# Side-chain choices in a minibinder against arsenate reductase

Bacterial arsenate reductase is an enzyme that converts arsenate to arsenite. It served here as the target for a helical minibinder of 94 residues.

Target sequence: MTVTVYHNPRCSKSRETVKLLEDRDISFESRLYLQNIPDKEELQQIISLLGFSSARQLMRTKESIYKTLALAEENDEDALLNAMVENPKLIERPIVIVDDKRAKIGRPPESVLTLFD

Starting binder sequence: SIEKEIEDTLIEIASKKFSPRRMIRILRGIRGIVIKLSGNQEIIEHANKVIKLLEDGASQDDIDDAYEDLVTGLVDNSGPMAQAMLEYLKAQAQ

Modelled complex:
């Protein structure tokens, strides 16, 4: 079983999610996506695994940069992906991925535990 | 790096779940250092937002998101204030 967490240590939900996995002795890899930024292909895979129909569903729409770039008005999925690559703080977190087949956003953190049922 | 130490100490402070009054006092100190040694208005606004949310009794989710923005601003723009900020934060984390 391979577990990857797209992790931001500055985010409380991200830290709580990591703690839940640690408390259950689940081994995982941390992807510090603000430092090691995912490319568009990687983001598209994540969006697909989450069952999202639009990249917007992976975005933190309350971010000031979301408003500054007028992303609510953007209808081009490639442009939304580009915005996240160029501004990775737009990416919702944490994201837990199991076996490159199943994914969940840890908001609330305990929701990721369904990946291990 | 000194930026990593700042980040780790800010995360430690958040993890201690200090009272709103204590957090406001800590944040006012952070803001004071930024005003005095950097003048970076974006970071000042982030600190103000966390303080306002705490004063208003906002949800913990809103407070946490605003705090994360402050941490990011401090880590990315610590420059001339880095040493003074780290010393202050370490004192508050105890």
């Amino acid at each position: 079983m391979t577990v990857t967490v797209y992790h931001n240590p500055r985010c409380s939900k991200s830290r709580e999610t990591v703690k839940l996995l640690e408390d259950r002795d689940i081994s995982f890899e941390s992807r510090l996506y603000l430092q090691n930024i995912p490319d568009k292909e990687e983001l598209q895979q994540i969006i697909s695994l989450l069952g999202f129909s639009s990249a917007r569903q992976l975005m933190r729409t309350k971010e000031s940069i979301y408003k500054t770039l007028a992303l609510a008005e953007e209808n081009d999925e490639d442009a939304l992906l580009n915005a996240m690559v160029e501004n990775p703080k737009l990416i919702e977190r944490p994201i837990v991925i199991v076996d490159d087949k199943r994914a969940k956003i840890g908001r609330p953190p305990e929701s990721v535990l369904t990946l291990f049922d | 790096s000194i930026e990593k130490e700042i980040e780790d100490t800010l995360i430690e402070i958040a993890s201690k779940k200090f009272s709103p009054r204590r957090m406001i006092r800590i944040l006012r100190g952070i803001r004071g250092i930024v005003i005095k040694l950097s003048g970076n208005q974006e970071i000042i606004e982030h600190a103000n937002k966390v303080i306002k949310l705490l004063e208003d009794g906002a949800s913990q989710d809103d407070i946490d998101d605003a705090y994360e923005d402050l941490v990011t601003g401090l880590v990315d723009n610590s420059g001339p204030m880095a040493q003074a900020m780290l010393e202050y934060l370490k004192a508050q984390a105890q």

The site was rich in positive charge. Target loops supplied N8, P9, R10, C11, R60, K62, E63, R93 and R107, and target helices supplied S12, K13, R15, E16 and K89. The starting binder faced this surface with helices 1 and 4.

All structures and effects described here are model predictions, untested by experiment. Each variant was built on the running best and compared with it. Substitutions always refer to the binder, and target residues are identified as such.

## The middle of helix 4 and the outlying helix 5

The first variant, E68N in helix 4, was predicted to be a far worse binder. Binder E68 had formed a hydrogen bond to target N8, lain against target R10 and C11, and made a salt bridge with target R93. With the shorter, uncharged asparagine, the binder could not be placed reliably on the target, which suggested that these interactions helped to seat it.

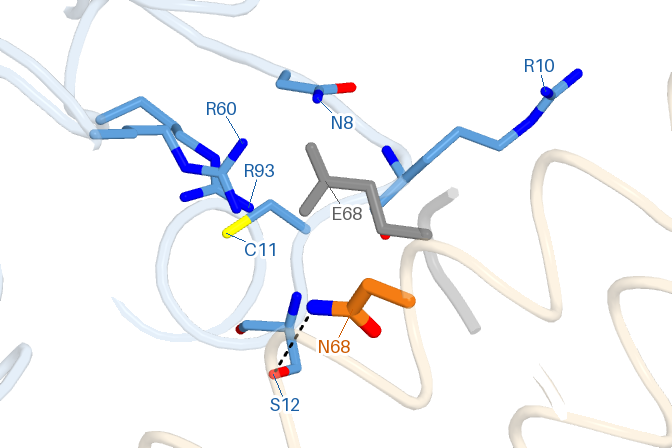
E68N, with the old side chain gray, the new one orange and target residues, including N8, R10, C11 and R93, blue. These views use one predicted model apiece and draw its polar contacts as dashes; a bond that most other predictions lack is treated as absent in the text.

Engineered into the running best, Y88F and Q92E roughly preserved predicted binding. Neither helix 5 position made lasting contact with the target before or after, which probably explains the tolerance, although binder D65 lost its salt bridge to target R107. The pair was not kept.

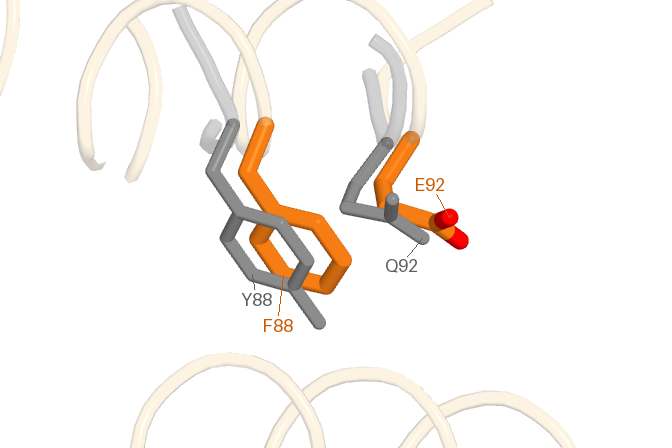
Y88F and Q92E, with no target residue near enough to be drawn.

## Helices 1 and 4 against target R10, R15 and E63

After I11E and D69E, the modelled interface was less stable. In helix 1, binder position 11 traded nonpolar contact with target P9 and R15 for a salt bridge to that arginine. In helix 4, E69 gained hydrogen bonds to target S64 but stayed near the negative charge of target E63. Lost packing or charge repulsion may have outweighed the new bonds, but the two substitutions were not separated.

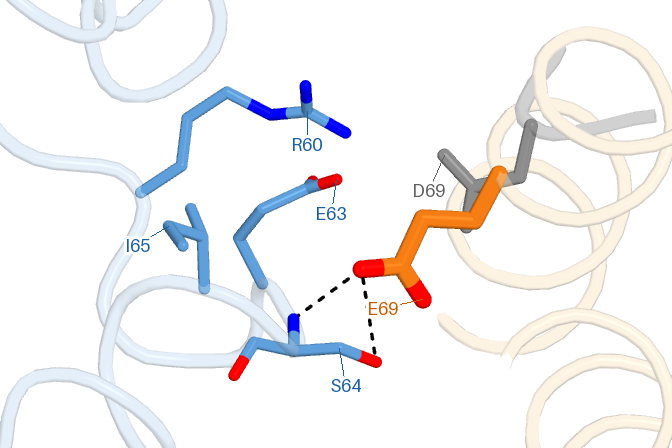
D69E beside target R60, E63, S64 and I65.

The next substitution was E68I, and the outcome was a decline in predicted binding. Isoleucine still rested against target R10 and C11, but its hydrocarbon side chain could not bond to target N8 or R93. Packing alone apparently could not replace the glutamate.

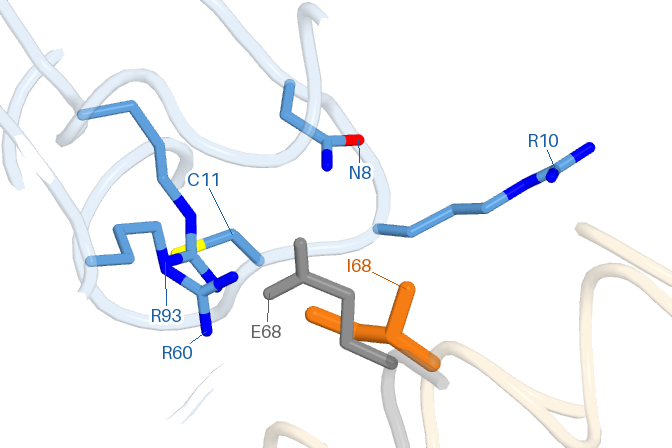
E68I among target N8, R10, C11, R60 and R93.

For S15D with D69N, the computed verdict was beneficial. Binder S15 had only grazed target R15, whereas aspartate formed a salt bridge with it. Asparagine at binder position 69 removed a negative charge from beside target E63. Both changes made electrostatic sense, though this variant alone could not apportion the credit. It became the running best.

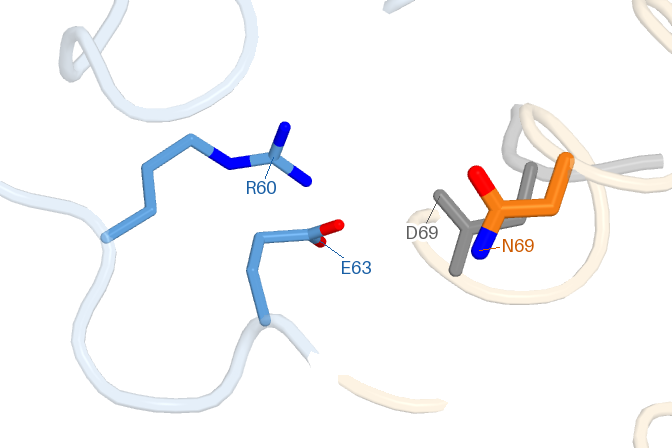
D69N beside target R60 and E63.

## The acidic side chains of helices 1 and 4

E68P gave what was expected to be a worse binder. Proline kept contact with target R10 but gave up target N8, C11 and R93. It also lacks the backbone hydrogen-bond donor that supports a helix, a possible further cost. New contacts by binder D64 and D65 did not compensate.

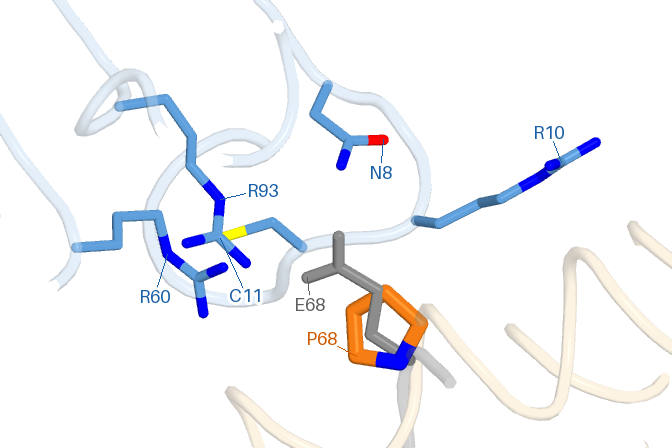
E68P with target N8, R10, C11, R60 and R93.

Introduced together in helix 1, E7D and I11K greatly loosened predicted binding. Binder D7 retained both packing and a salt bridge with target R10, while K11 touched target P9, R10 and R15, where isoleucine had touched only the last. These contacts did not explain the decline by themselves, although a lysine between two arginines would plausibly be repelled.

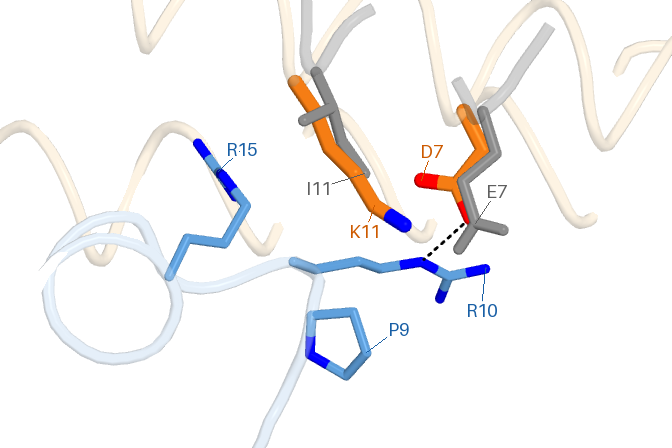
E7D and I11K facing target P9, R10 and R15.

The interface after D65P and N69S was predicted to be less stable. Binder D65 had formed salt bridges with target R60 and R93, and N69 had brushed target E63. Neither replacement held a persistent contact. The lost bridges and a proline within helix 4 were likely causes, but a contribution from the serine could not be excluded.

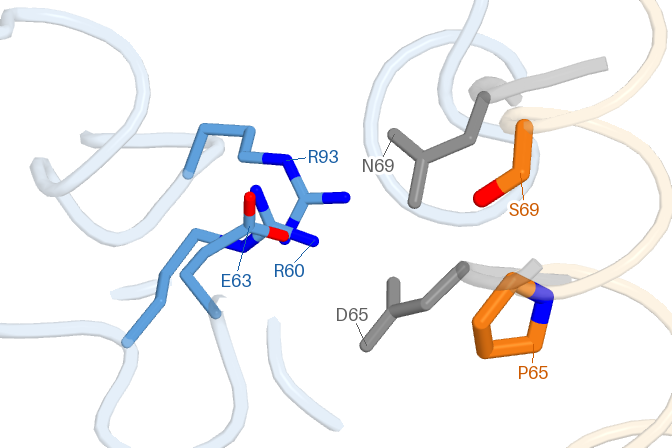
D65P and N69S near target R60, E63 and R93.

The binder next received E68D, and predicted binding declined steeply. Aspartate kept the salt bridge to target R93 and contact with target R10 but, being one methylene shorter, no longer engaged target N8 or C11. The position therefore seemed to need reach as well as charge. The contacts left unclear why aspartate fared worse than proline.

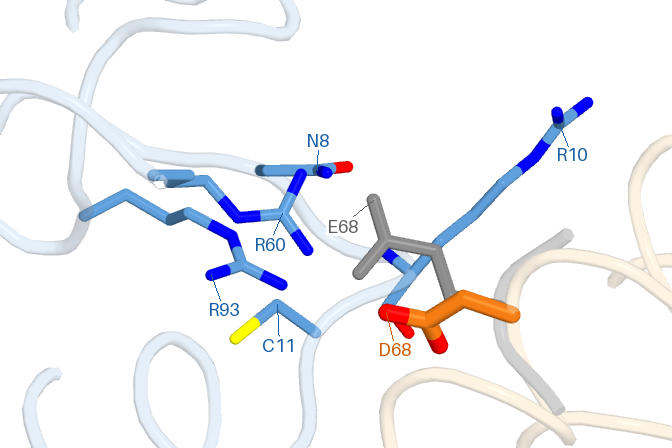
E68D among target N8, R10, C11, R60 and R93.

The variant carrying D15Y and D62W was computed to be strongly detrimental. Tyrosine lay against target R15 in place of a salt bridge, and tryptophan made no stable contact where aspartate had paired with target K62. Binder D65 also lost its bridges to target R60 and R93. Aromatic bulk appeared to be a poor exchange for these charge pairs.

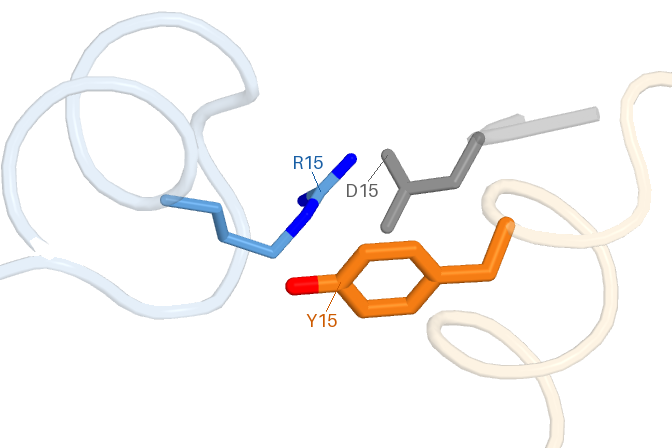
D15Y beside target R15.

I33L with N69D was predicted to be a neutral change. Binder position 33, in helix 2, had no regular target partner in either form, while D69 restored the like charge near target E63. Tolerance of this reversal suggested that S15D had supplied most of the earlier gain, unless I33L masked a cost. The running best kept I33 and N69.

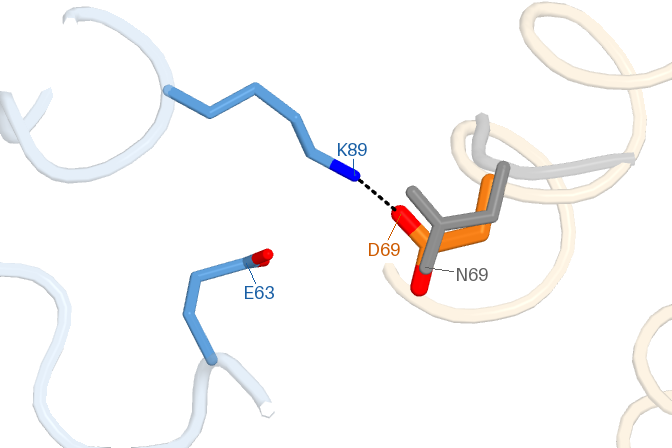
N69D with target E63 and K89.

## Around target R10 and R15

Engineered into the running best, A14N and V71L tightened predicted binding. Binder A14 had scarcely reached target R15, whereas asparagine formed a hydrogen bond with it. Leucine at binder position 71 lay against target R10 as valine had, perhaps fitting the arginine's hydrocarbon stem more fully. Either could have been responsible, and both were carried forward.

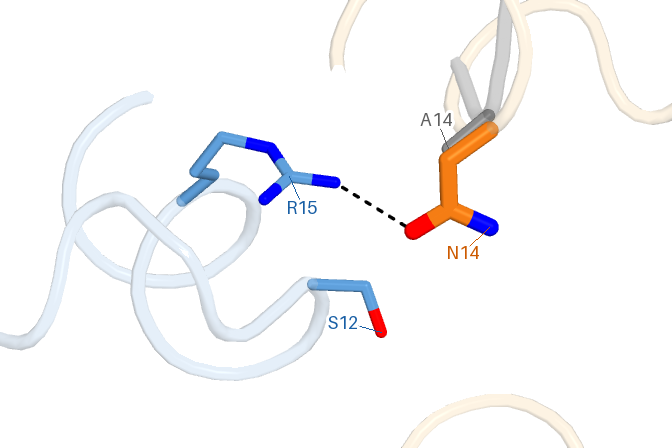
A14N near target S12 and R15.

After T72D, the modelled interface was more stable. Threonine had offered target R10 a hydrogen bond, whereas aspartate formed salt bridges with both target R10 and K89. The gain belonged to this single substitution, probably because it placed a carboxylate within reach of two positive side chains. D72 joined the running best.

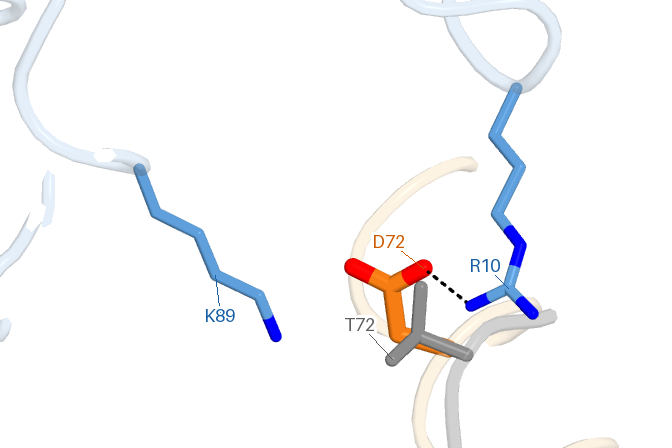
T72D with target R10 and K89.

Helix 4 then received D64F and D72Y, and the outcome was a large decline in predicted binding. Phenylalanine still touched target S12 but lost the hydrogen bond to it and the salt bridge to target K13. Tyrosine rested on target R10 without either of aspartate's bridges. The binder also shifted, separating its E7 from target R10 and its I11 from target R15, so the disruption seemed to extend to helix 1.

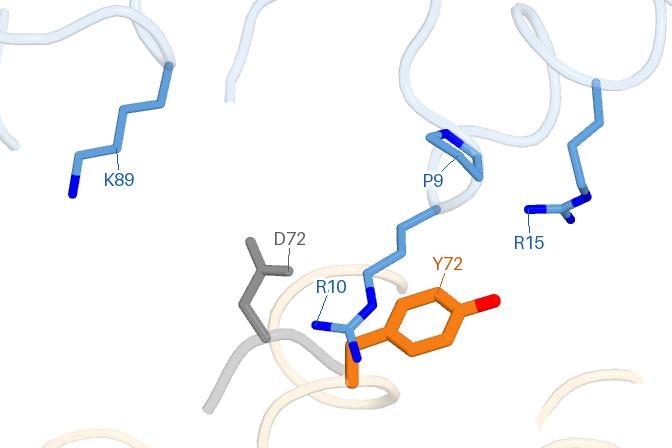
D72Y with target P9, R10, R15 and K89.

For E7Y with E68D, the computed verdict was strongly detrimental. Tyrosine gave up the salt bridge to target R10 and formed a hydrogen bond to the backbone of target P9. Binder D68 bonded to target S12 and lost target N8, R10 and R93. Because E68D had already fared very poorly alone, the effect of the tyrosine remained uncertain.

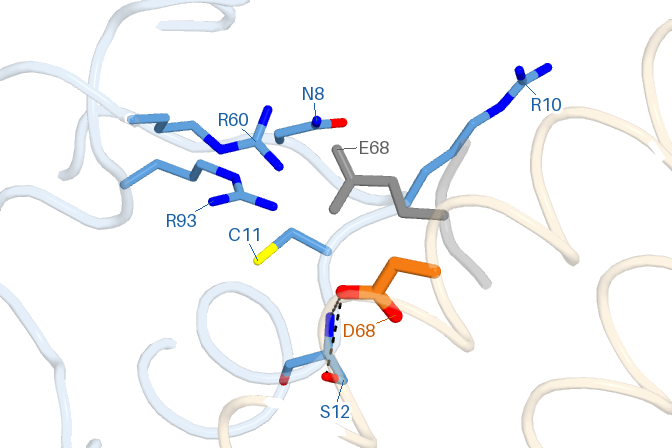
E68D with target N8, R10, C11, S12, R60 and R93.

N14Q was expected to leave binding about the same. Glutamine carries the same amide as asparagine on a longer stem, and it kept the hydrogen bond to target R15. Either length apparently served, and the running best retained N14.

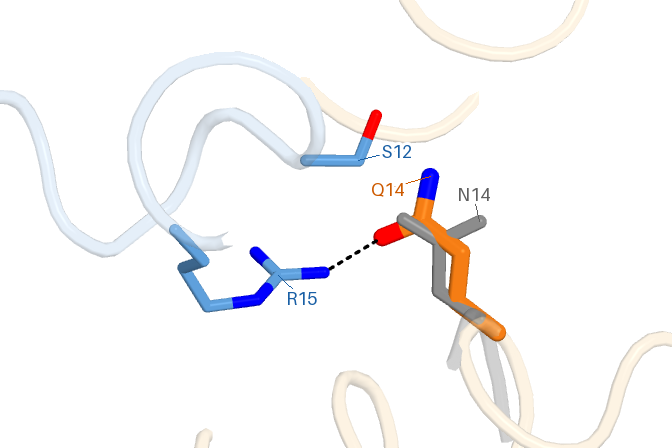
N14Q near target S12 and R15.

## Helix 4 opposite target K13, R93 and R107

Introduced together, D61S and D65S greatly loosened predicted binding. At binder position 61, a salt bridge to target K13 became a hydrogen bond, and at position 65 the bridges to target R93 and R107 vanished. Binder K17, D62 and D64 lost salt bridges as well. Small neutral side chains seemed unable to sustain this charged network.

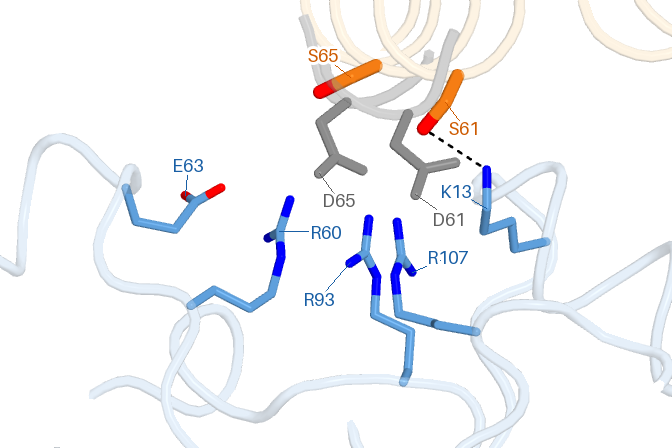
D61S and D65S with target K13, R60, E63, R93 and R107.

## The interface as a whole

The best design overall carried A14N, S15D, D69N, V71L and T72D. It was predicted to bind far better than the starting design, and its interface was modelled with confidence.

Final binder sequence: SIEKEIEDTLIEINDKKFSPRRMIRILRGIRGIVIKLSGNQEIIEHANKVIKLLEDGASQDDIDDAYENLLDGLVDNSGPMAQAMLEYLKAQAQ

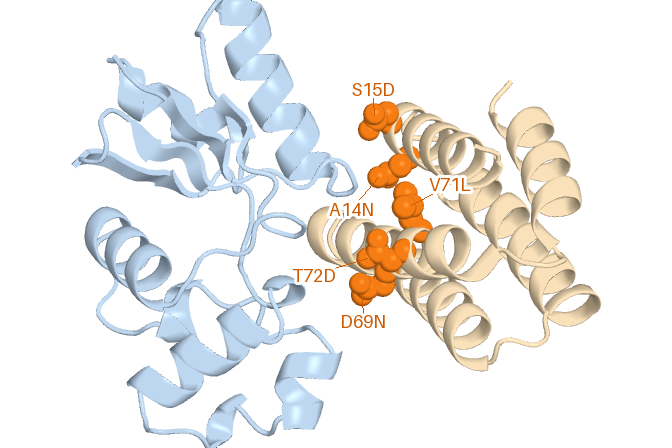
The final complex, with the target pale blue, the binder pale orange and the side chains that differ from the start as orange spheres.

Against this target, the predictions favored an acidic face on binder helix 4, centered on glutamate at position 68. That side chain reached target N8, R10, C11 and R93 at once, and every replacement tried fared worse. Aspartate was favored at binder position 72, where it paired with target R10 and K89. Aspartates at binder positions 61, 62, 64 and 65 engaged target K13, K62, R93 and R107, although the evidence for them came from paired substitutions.

On helix 1, the favored design placed glutamate at position 7 against target R10 and surrounded target R15 with isoleucine at 11, an amide at 14 and aspartate at 15. On helix 4, nonpolar L71 and V75 added packing against target R10, while position 69 appeared to accept either asparagine or aspartate.

The predictions disfavored shortening or neutralizing binder E68. They also went against variants that put proline in helix 4, placed a charge at position 11, or exchanged salt-bridging acids for serines or aromatic rings.